The antibody Fv studied here covers one face of a helix-turn-helix type 11 domain-containing protein from Bacteroidota. That face consists of a leucine-rich helix near the N terminus, the loop that follows it, part of a neighbouring helix and the C-terminal tail. Every structure and outcome described is a computed prediction, with no binding measurement behind it.

Target sequence: MNFLAKKKKLDYLLLLIQNGEGISADYLSERSCTSKRTLYRCISDLKQMGYNIGYCAVRRSYYLIS

Starting Fv: VH: EVKLLESGGGLVKPGGSLKLSCTASGITLRLYLISWVRQIPEKRLEWVASILTETLILYPDSVAGRFTISRDNVRNILYLQMSSLRSEDTALYYCARIARIGYWGQGTLVTVSS VL: DIVMTQAAFSNPVTLGTSASISCRSTKSLLHSDGKIFLYWYLQKPGQSPQLLIYQASRRASGVPNRFSSSGSGTDFTLRISRVEAEDVGVYYCAQQDLGLYTFGGGTKLEIK

Antibody residues are labelled heavy or light and numbered sequentially along each chain; all other residues belong to the target. Each mutant is made from, and compared with, the working design, meaning the best so far.

## Mutant 1

The predicted effect of heavy Leu52Phe, light Asp33Glu and light Tyr54Val on binding is strongly negative. In the starting design, heavy Leu52 in CDR-H2 rests against target Leu14, Leu15 and Gln18, light Asp33 against Tyr27, and light Tyr54 against Glu21. The mutant cannot be placed reliably on the target, so its contacts are unknown. Phenylalanine may crowd the helix, but any of the three mutations could be responsible.

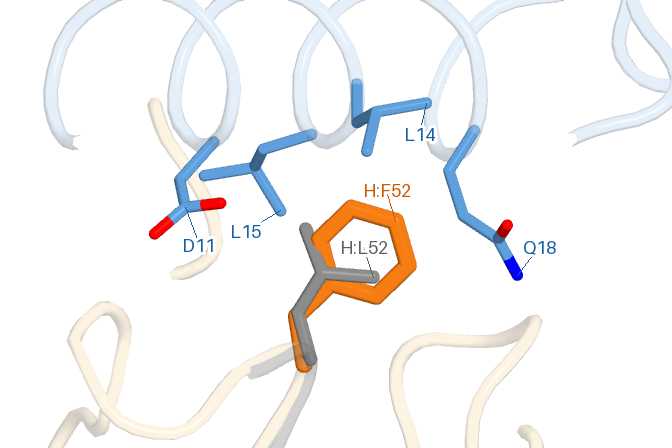
Heavy Leu52Phe near target Asp11, Leu14, Leu15 and Gln18, with the old side chain gray, the new one orange and the target blue. Here and below, any dashes link polar atoms that lie close in one sampled model; the text counts only contacts that most of the models share.

## Mutant 2

Under heavy Thr53Val, predicted binding is much worse. This CDR-H2 threonine touches target Asp11 and hydrogen-bonds to it. Valine is almost the same shape but has no hydroxyl, and the model finds no convincing complex. The carboxylate probably needs a polar partner here.

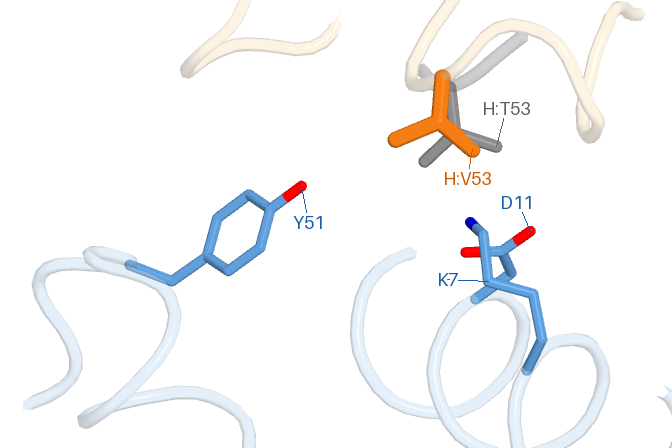
Heavy Thr53Val overlaid on the earlier pose, near target Lys7, Asp11 and Tyr51.

## Mutant 3

Light Tyr39Leu with light Asp97Glu is classified as strongly affinity-reducing in the prediction. Light Tyr39 only grazes target Asn19, while light Asp97 in CDR-L3 forms a salt bridge with Arg31. No dependable binding mode emerges. Since glutamate keeps the charge, its extra length or the loss of the tyrosine's structural support may be the cause.

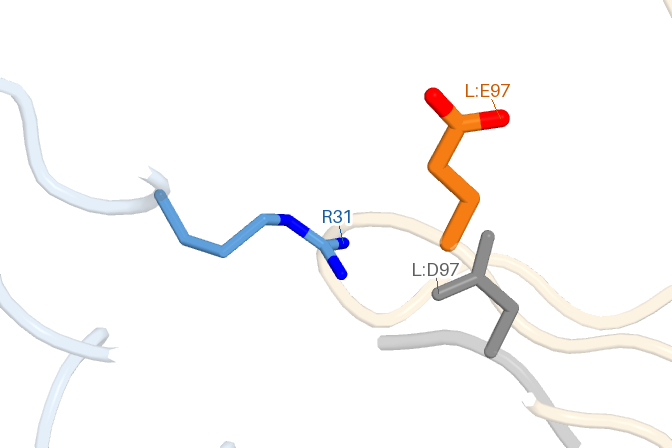
Light Asp97Glu beside target Arg31.

## Mutant 4

The computed effect of heavy Tyr32Pro and light Arg58Tyr on binding is sharply negative. Heavy Tyr32 in CDR-H1 lies against target Leu64 and Ser66 and hydrogen-bonds to the Ser66 backbone. Proline cannot reproduce that reach and may distort the loop. The light mutation removes a positive charge near target Arg59, ordinarily a benefit, yet the complex becomes uncertain.

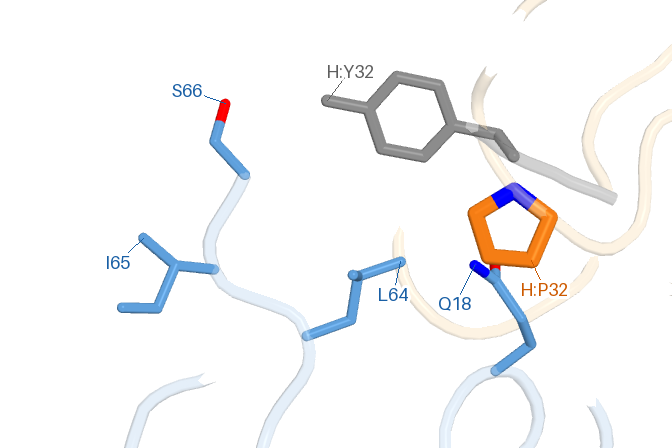
Heavy Tyr32Pro overlaid on the earlier pose, near target Gln18, Leu64, Ile65 and Ser66.

## Mutant 5

Under heavy Tyr32His, heavy Thr53Ser and light Tyr39Lys, modelled binding is far worse, with no settled pose. Histidine offers the target's tail a smaller ring, serine keeps a hydroxyl for Asp11 but loses a methyl group, and lysine adds charge beside Asn19. Their individual costs cannot be separated.

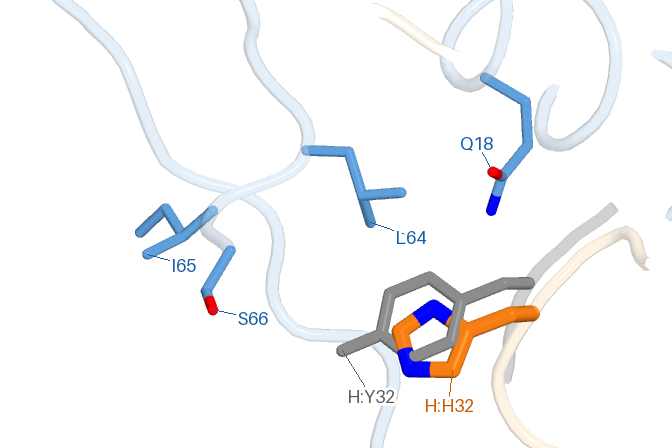
Heavy Tyr32His overlaid on the earlier pose, near target Gln18, Leu64, Ile65 and Ser66.

## Mutant 6

Heavy Leu56Thr is predicted to be strongly affinity-reducing. This CDR-H2 leucine covers target Asp11 and Leu15, and replacing it is enough to leave the Fv without a trustworthy placement. Threonine is shorter and more polar, so it presumably shields Leu15 poorly.

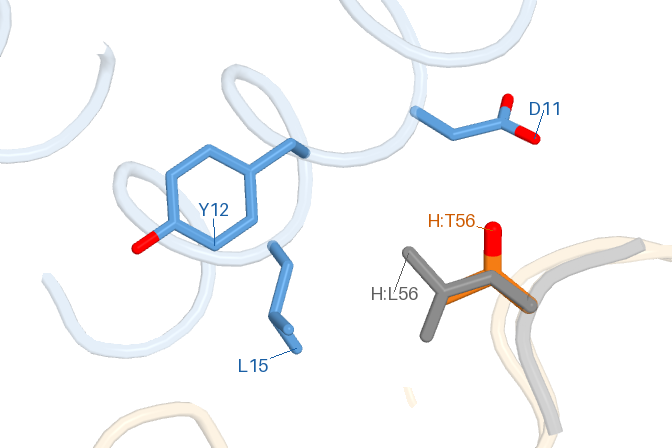
Heavy Leu56Thr overlaid on the earlier pose, near target Asp11, Tyr12 and Leu15.

## Mutant 7

The expected effect of heavy Leu56Gln and light Gln55Met on binding is strongly negative. Glutamine puts a polar amide where heavy Leu56 meets target Leu15. In CDR-L2, methionine cannot supply the hydrogen bond that light Gln55 makes to the Glu21 backbone. Either mismatch could explain why no clear complex is found.

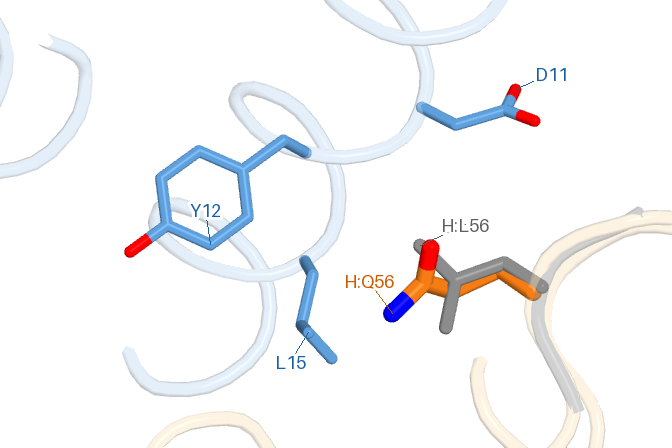
Heavy Leu56Gln overlaid on the earlier pose, near target Asp11, Tyr12 and Leu15.

## Mutant 8

Under heavy Leu31Gln and light Gly99Asn, predicted binding is much worse. Heavy Leu31 in CDR-H1 leans on target Tyr51, and light Gly99 in CDR-L3 just brushes Leu15 and Asn19. The mutant's position is unresolved. There may be no room for a side chain in place of the glycine, although this pair does not isolate that effect.

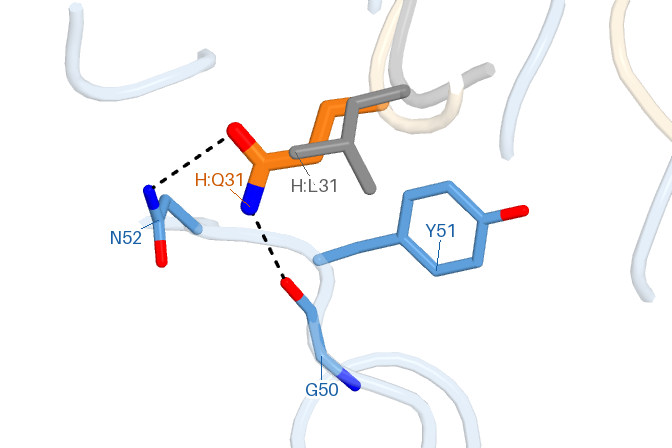
Heavy Leu31Gln near target Gly50, Tyr51 and Asn52.

## Mutant 9

Light Phe37Val with light Gln96Asp is classified as severely affinity-reducing in the model. Light Phe37 in CDR-L1 contacts target Asn19 and Ile23, and light Gln96 in CDR-L3 hydrogen-bonds to Asn19. Shrinking one and charging the other plausibly leaves Asn19 poorly accommodated, and no credible pose remains. The starting Fv is still the working design.

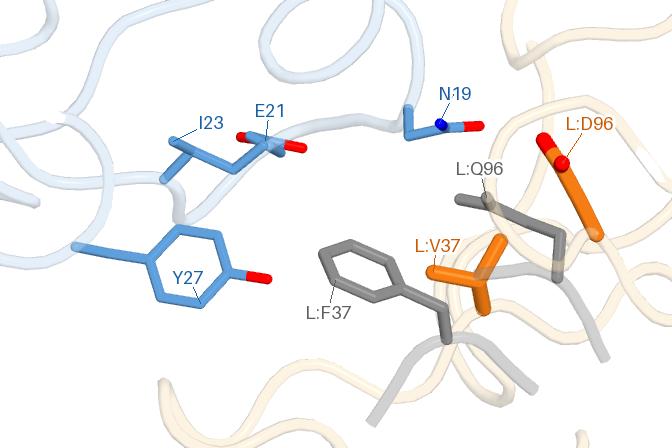
Light Phe37Val and Gln96Asp near target Asn19, Glu21, Ile23 and Tyr27.

## Mutant 10

The predicted effect of light Lys35Arg, Gln96Asn and Leu98Glu on binding is positive. Light Arg35 keeps the lysine's hydrogen bond to the target Gly22 backbone and adds contact with Ile23. Light Asn96 still meets Asn19, now bonding to its backbone.

Light Leu98 in CDR-L3 lay against target Tyr12, Leu16 and Arg31. Glutamate keeps the packing on Tyr12 and Leu16, while hydrogen-bonding to Tyr12 and forming a salt bridge with Arg31, a good match for this partly polar patch. Light Asp97 gives up its own bridge to Arg31, and heavy Ile101 leaves Ser66. The gain belongs to the three mutations together, and all enter the working design.

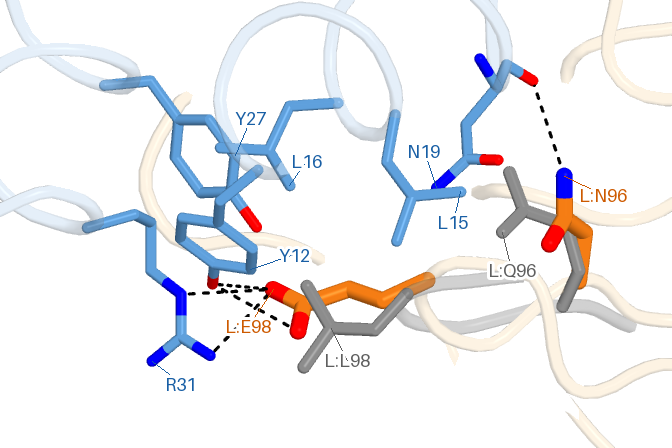
Light Leu98Glu and Gln96Asn near target Tyr12, Leu15, Leu16, Asn19, Tyr27 and Arg31.

## Mutant 11

Under heavy Arg97Leu, computed binding is far worse. In the working design, this arginine at the base of CDR-H3 hydrogen-bonds to the backbone of target Ser66. Leucine cannot do so, and the Fv has no well-defined placement. The position may need a long side chain with a polar tip, either for the target or to support the loop.

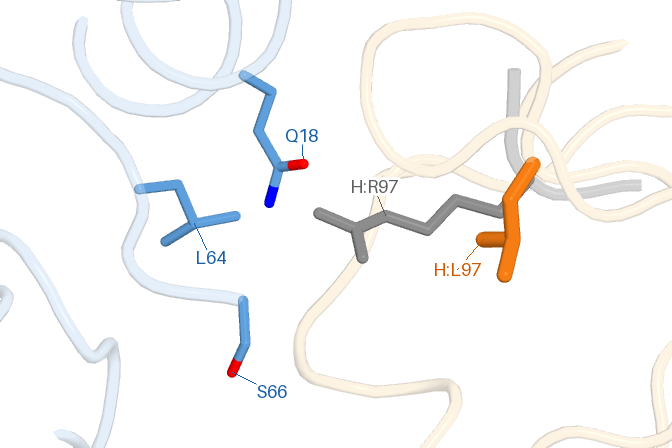
Heavy Arg97Leu overlaid on the earlier pose, near target Gln18, Leu64 and Ser66.

## Mutant 12

Heavy Leu31Gln with heavy Leu56Phe is predicted to be strongly affinity-reducing, and gives no reliable complex. Heavy Leu31 contacts target Tyr51 and bonds through its backbone to Gln18. Phenylalanine keeps heavy position 56 hydrophobic but may be too bulky over Asp11 and Leu15. Taken with threonine and glutamine, this suggests that leucine's shape matters there, although only threonine is tested alone.

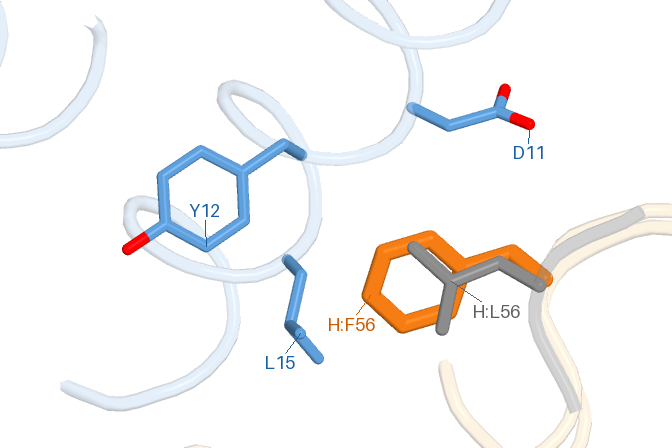
Heavy Leu56Phe overlaid on the earlier pose, near target Asp11, Tyr12 and Leu15.

## Mutant 13

The modelled effect of light Arg35Phe and Glu98Leu on binding is negative. Light Phe35 lies against target Gly22 and Ile23 but lacks the backbone hydrogen bond. Light Leu98 keeps only Leu16, giving up Tyr12 and Arg31. Heavy Arg97 also loses its bond to Ser66, and light Asn96 its packing on Asn19. Nonpolar contact appears a poor substitute for these polar interactions.

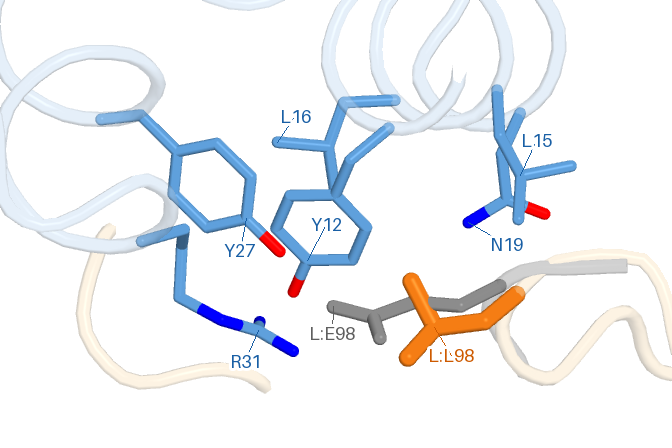
Light Glu98Leu near target Tyr12, Leu15, Leu16, Asn19, Tyr27 and Arg31.

## Mutant 14

Under heavy Leu31Gln, heavy Leu58Phe and light Glu98Gly, predicted binding is worse. Heavy Gln31 trades packing on target Tyr51 for hydrogen bonds to the Gly50 and Asn52 backbones, while heavy Arg30 picks up Met49 and Tyr51. Glutamine can therefore fit here, hinting that its partner mutations contribute to the losses in mutants 8 and 12. Heavy Phe58 touches Leu15 as the leucine does.

Light Gly98, however, abandons target Tyr12, Leu16 and Arg31, a likely source of the decline. Heavy Leu33 also loses contact with Leu15, and heavy Tyr32 and Arg97 lose interactions with Ser66.

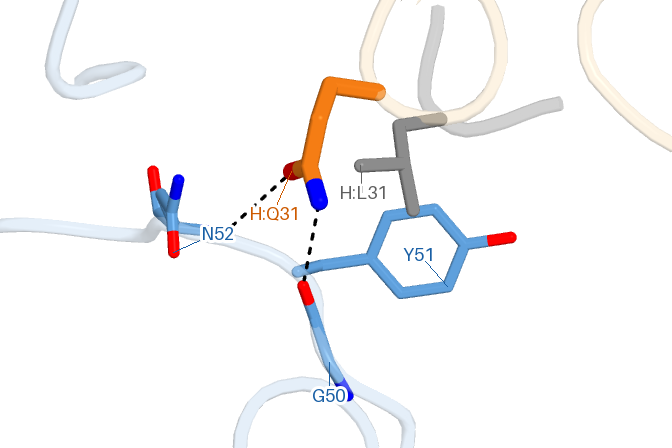
Heavy Leu31Gln near target Gly50, Tyr51 and Asn52.

## Mutant 15

Heavy Ala99Gly is classified as affinity-enhancing in the prediction. Neither residue at this CDR-H3 position touches the target consistently. Heavy Ile101 regains target Ser66, while light Asn96 loses its interactions with Asn19. These contacts do not clearly explain the gain; glycine may let the loop settle more comfortably. The mutation joins the working design.

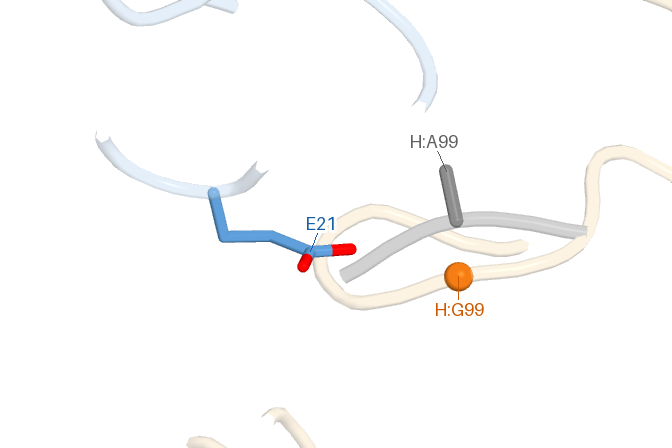
Heavy Ala99Gly near target Glu21.

## Mutant 16

The expected effect of light Phe37Tyr and Arg58Phe on binding is positive. Light Phe37 by now only skims target Asn19 and Glu21, whereas tyrosine sits against Gly20. Light Phe58 makes no lasting contact, but removes the positive charge near Arg59. Closer packing and reduced repulsion could each help, apparently outweighing the loss of heavy Leu31 and Leu52 interactions with Gln18 and of the heavy Arg97 bond to Ser66. Both mutations are carried forward.

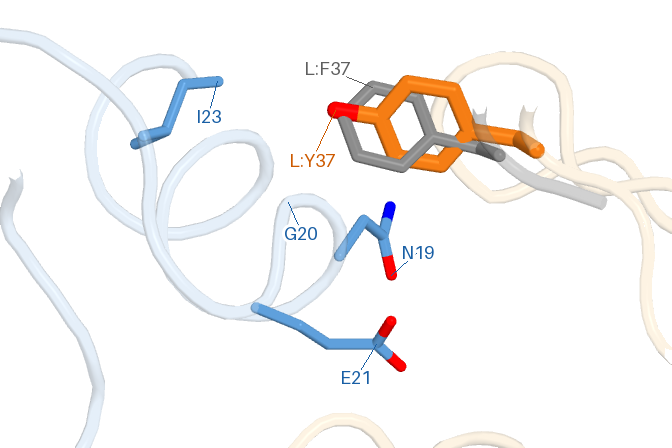
Light Phe37Tyr near target Asn19, Gly20, Glu21 and Ile23.

## Mutant 17

Under heavy Leu31Phe, predicted binding is essentially unaffected. The ring keeps the leucine's contact with target Tyr51 and extends to Gly50. This edge of the interface seems to accept extra bulk without rewarding it, and the working design keeps leucine.

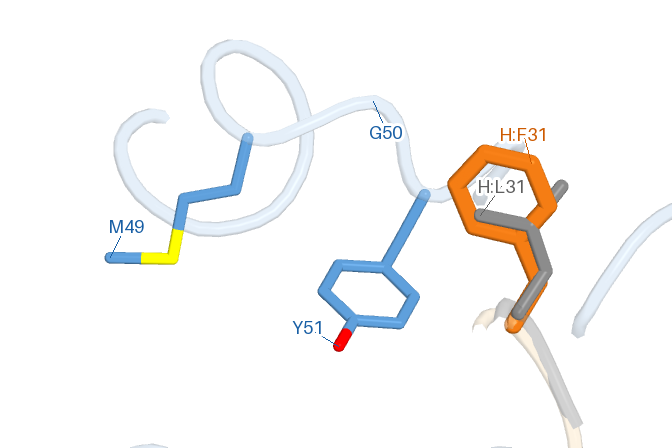
Heavy Leu31Phe near target Met49, Gly50 and Tyr51.

## Mutant 18

Heavy Arg97Tyr, heavy Ile101Arg and light Asp33Ser together are predicted to be affinity-reducing. Heavy Tyr97 hydrogen-bonds to target Gln18, which the arginine now scarcely reaches. Heavy Arg101 keeps the contact with Ser66 and adds a bond to its backbone, and heavy Tyr32 gains one to the Ile65 backbone. Light Ser33 meets Tyr27 as the aspartate does. Heavy Leu33, however, loses Leu15, as in mutant 14. That hydrophobic contact may be worth more than the added hydrogen bonds, but the cause is uncertain.

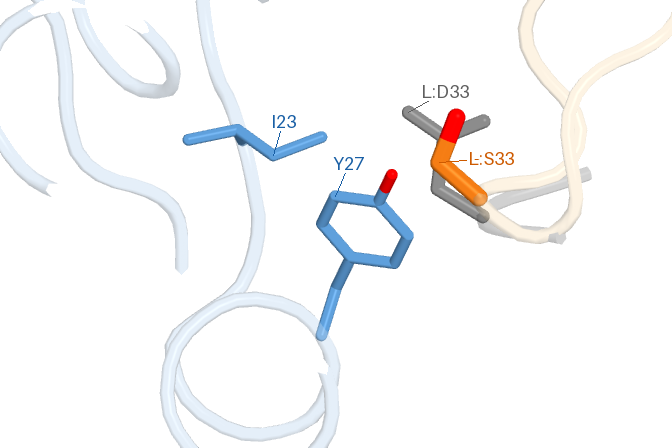
Light Asp33Ser near target Ile23 and Tyr27.

## What the target asks of a binder

The best design overall is mutant 16, which carries heavy Ala99Gly and light Lys35Arg, Phe37Tyr, Arg58Phe, Gln96Asn and Leu98Glu. Its predicted binding is far better than that of the starting Fv, and its interface is modelled with confidence.

Final Fv: VH: EVKLLESGGGLVKPGGSLKLSCTASGITLRLYLISWVRQIPEKRLEWVASILTETLILYPDSVAGRFTISRDNVRNILYLQMSSLRSEDTALYYCARIGRIGYWGQGTLVTVSS VL: DIVMTQAAFSNPVTLGTSASISCRSTKSLLHSDGRIYLYWYLQKPGQSPQLLIYQASFRASGVPNRFSSSGSGTDFTLRISRVEAEDVGVYYCAQNDEGLYTFGGGTKLEIK

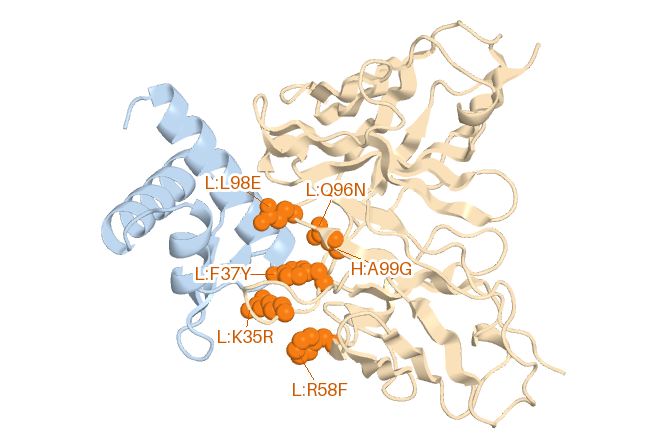
The final complex, with the target pale blue, the Fv pale orange and the side chains that differ from the start as orange spheres.

The predictions favor leucines at heavy 33, 52 and 56 around target Leu15, with threonines at heavy 53 and 55 hydrogen-bonding to Asp11. Heavy Tyr32 and Ile101 cover the target's tail, and heavy Arg100 meets Glu21. Heavy 31 accepts leucine or phenylalanine against Tyr51, and glycine is preferred to alanine at heavy 99.

On the light chain, they favor glutamate at 98, facing target Tyr12, Leu16 and Arg31. The backbone of the Gly20–Gly22 loop takes hydrogen bonds from light Arg35 and Gln55, with light Tyr37 packed alongside, while light Tyr101 bonds to Asn19. An uncharged residue at light 58 avoids repulsion from Arg59. These light-chain preferences rest on contacts and combined mutations, so they are less certain individually.

The predictions argue against removing the hydroxyl at heavy 53, replacing heavy Leu56, putting leucine at heavy 97 or giving up the carboxylate at light 98. They also discourage gaining peripheral hydrogen bonds at the expense of packing on target Leu15.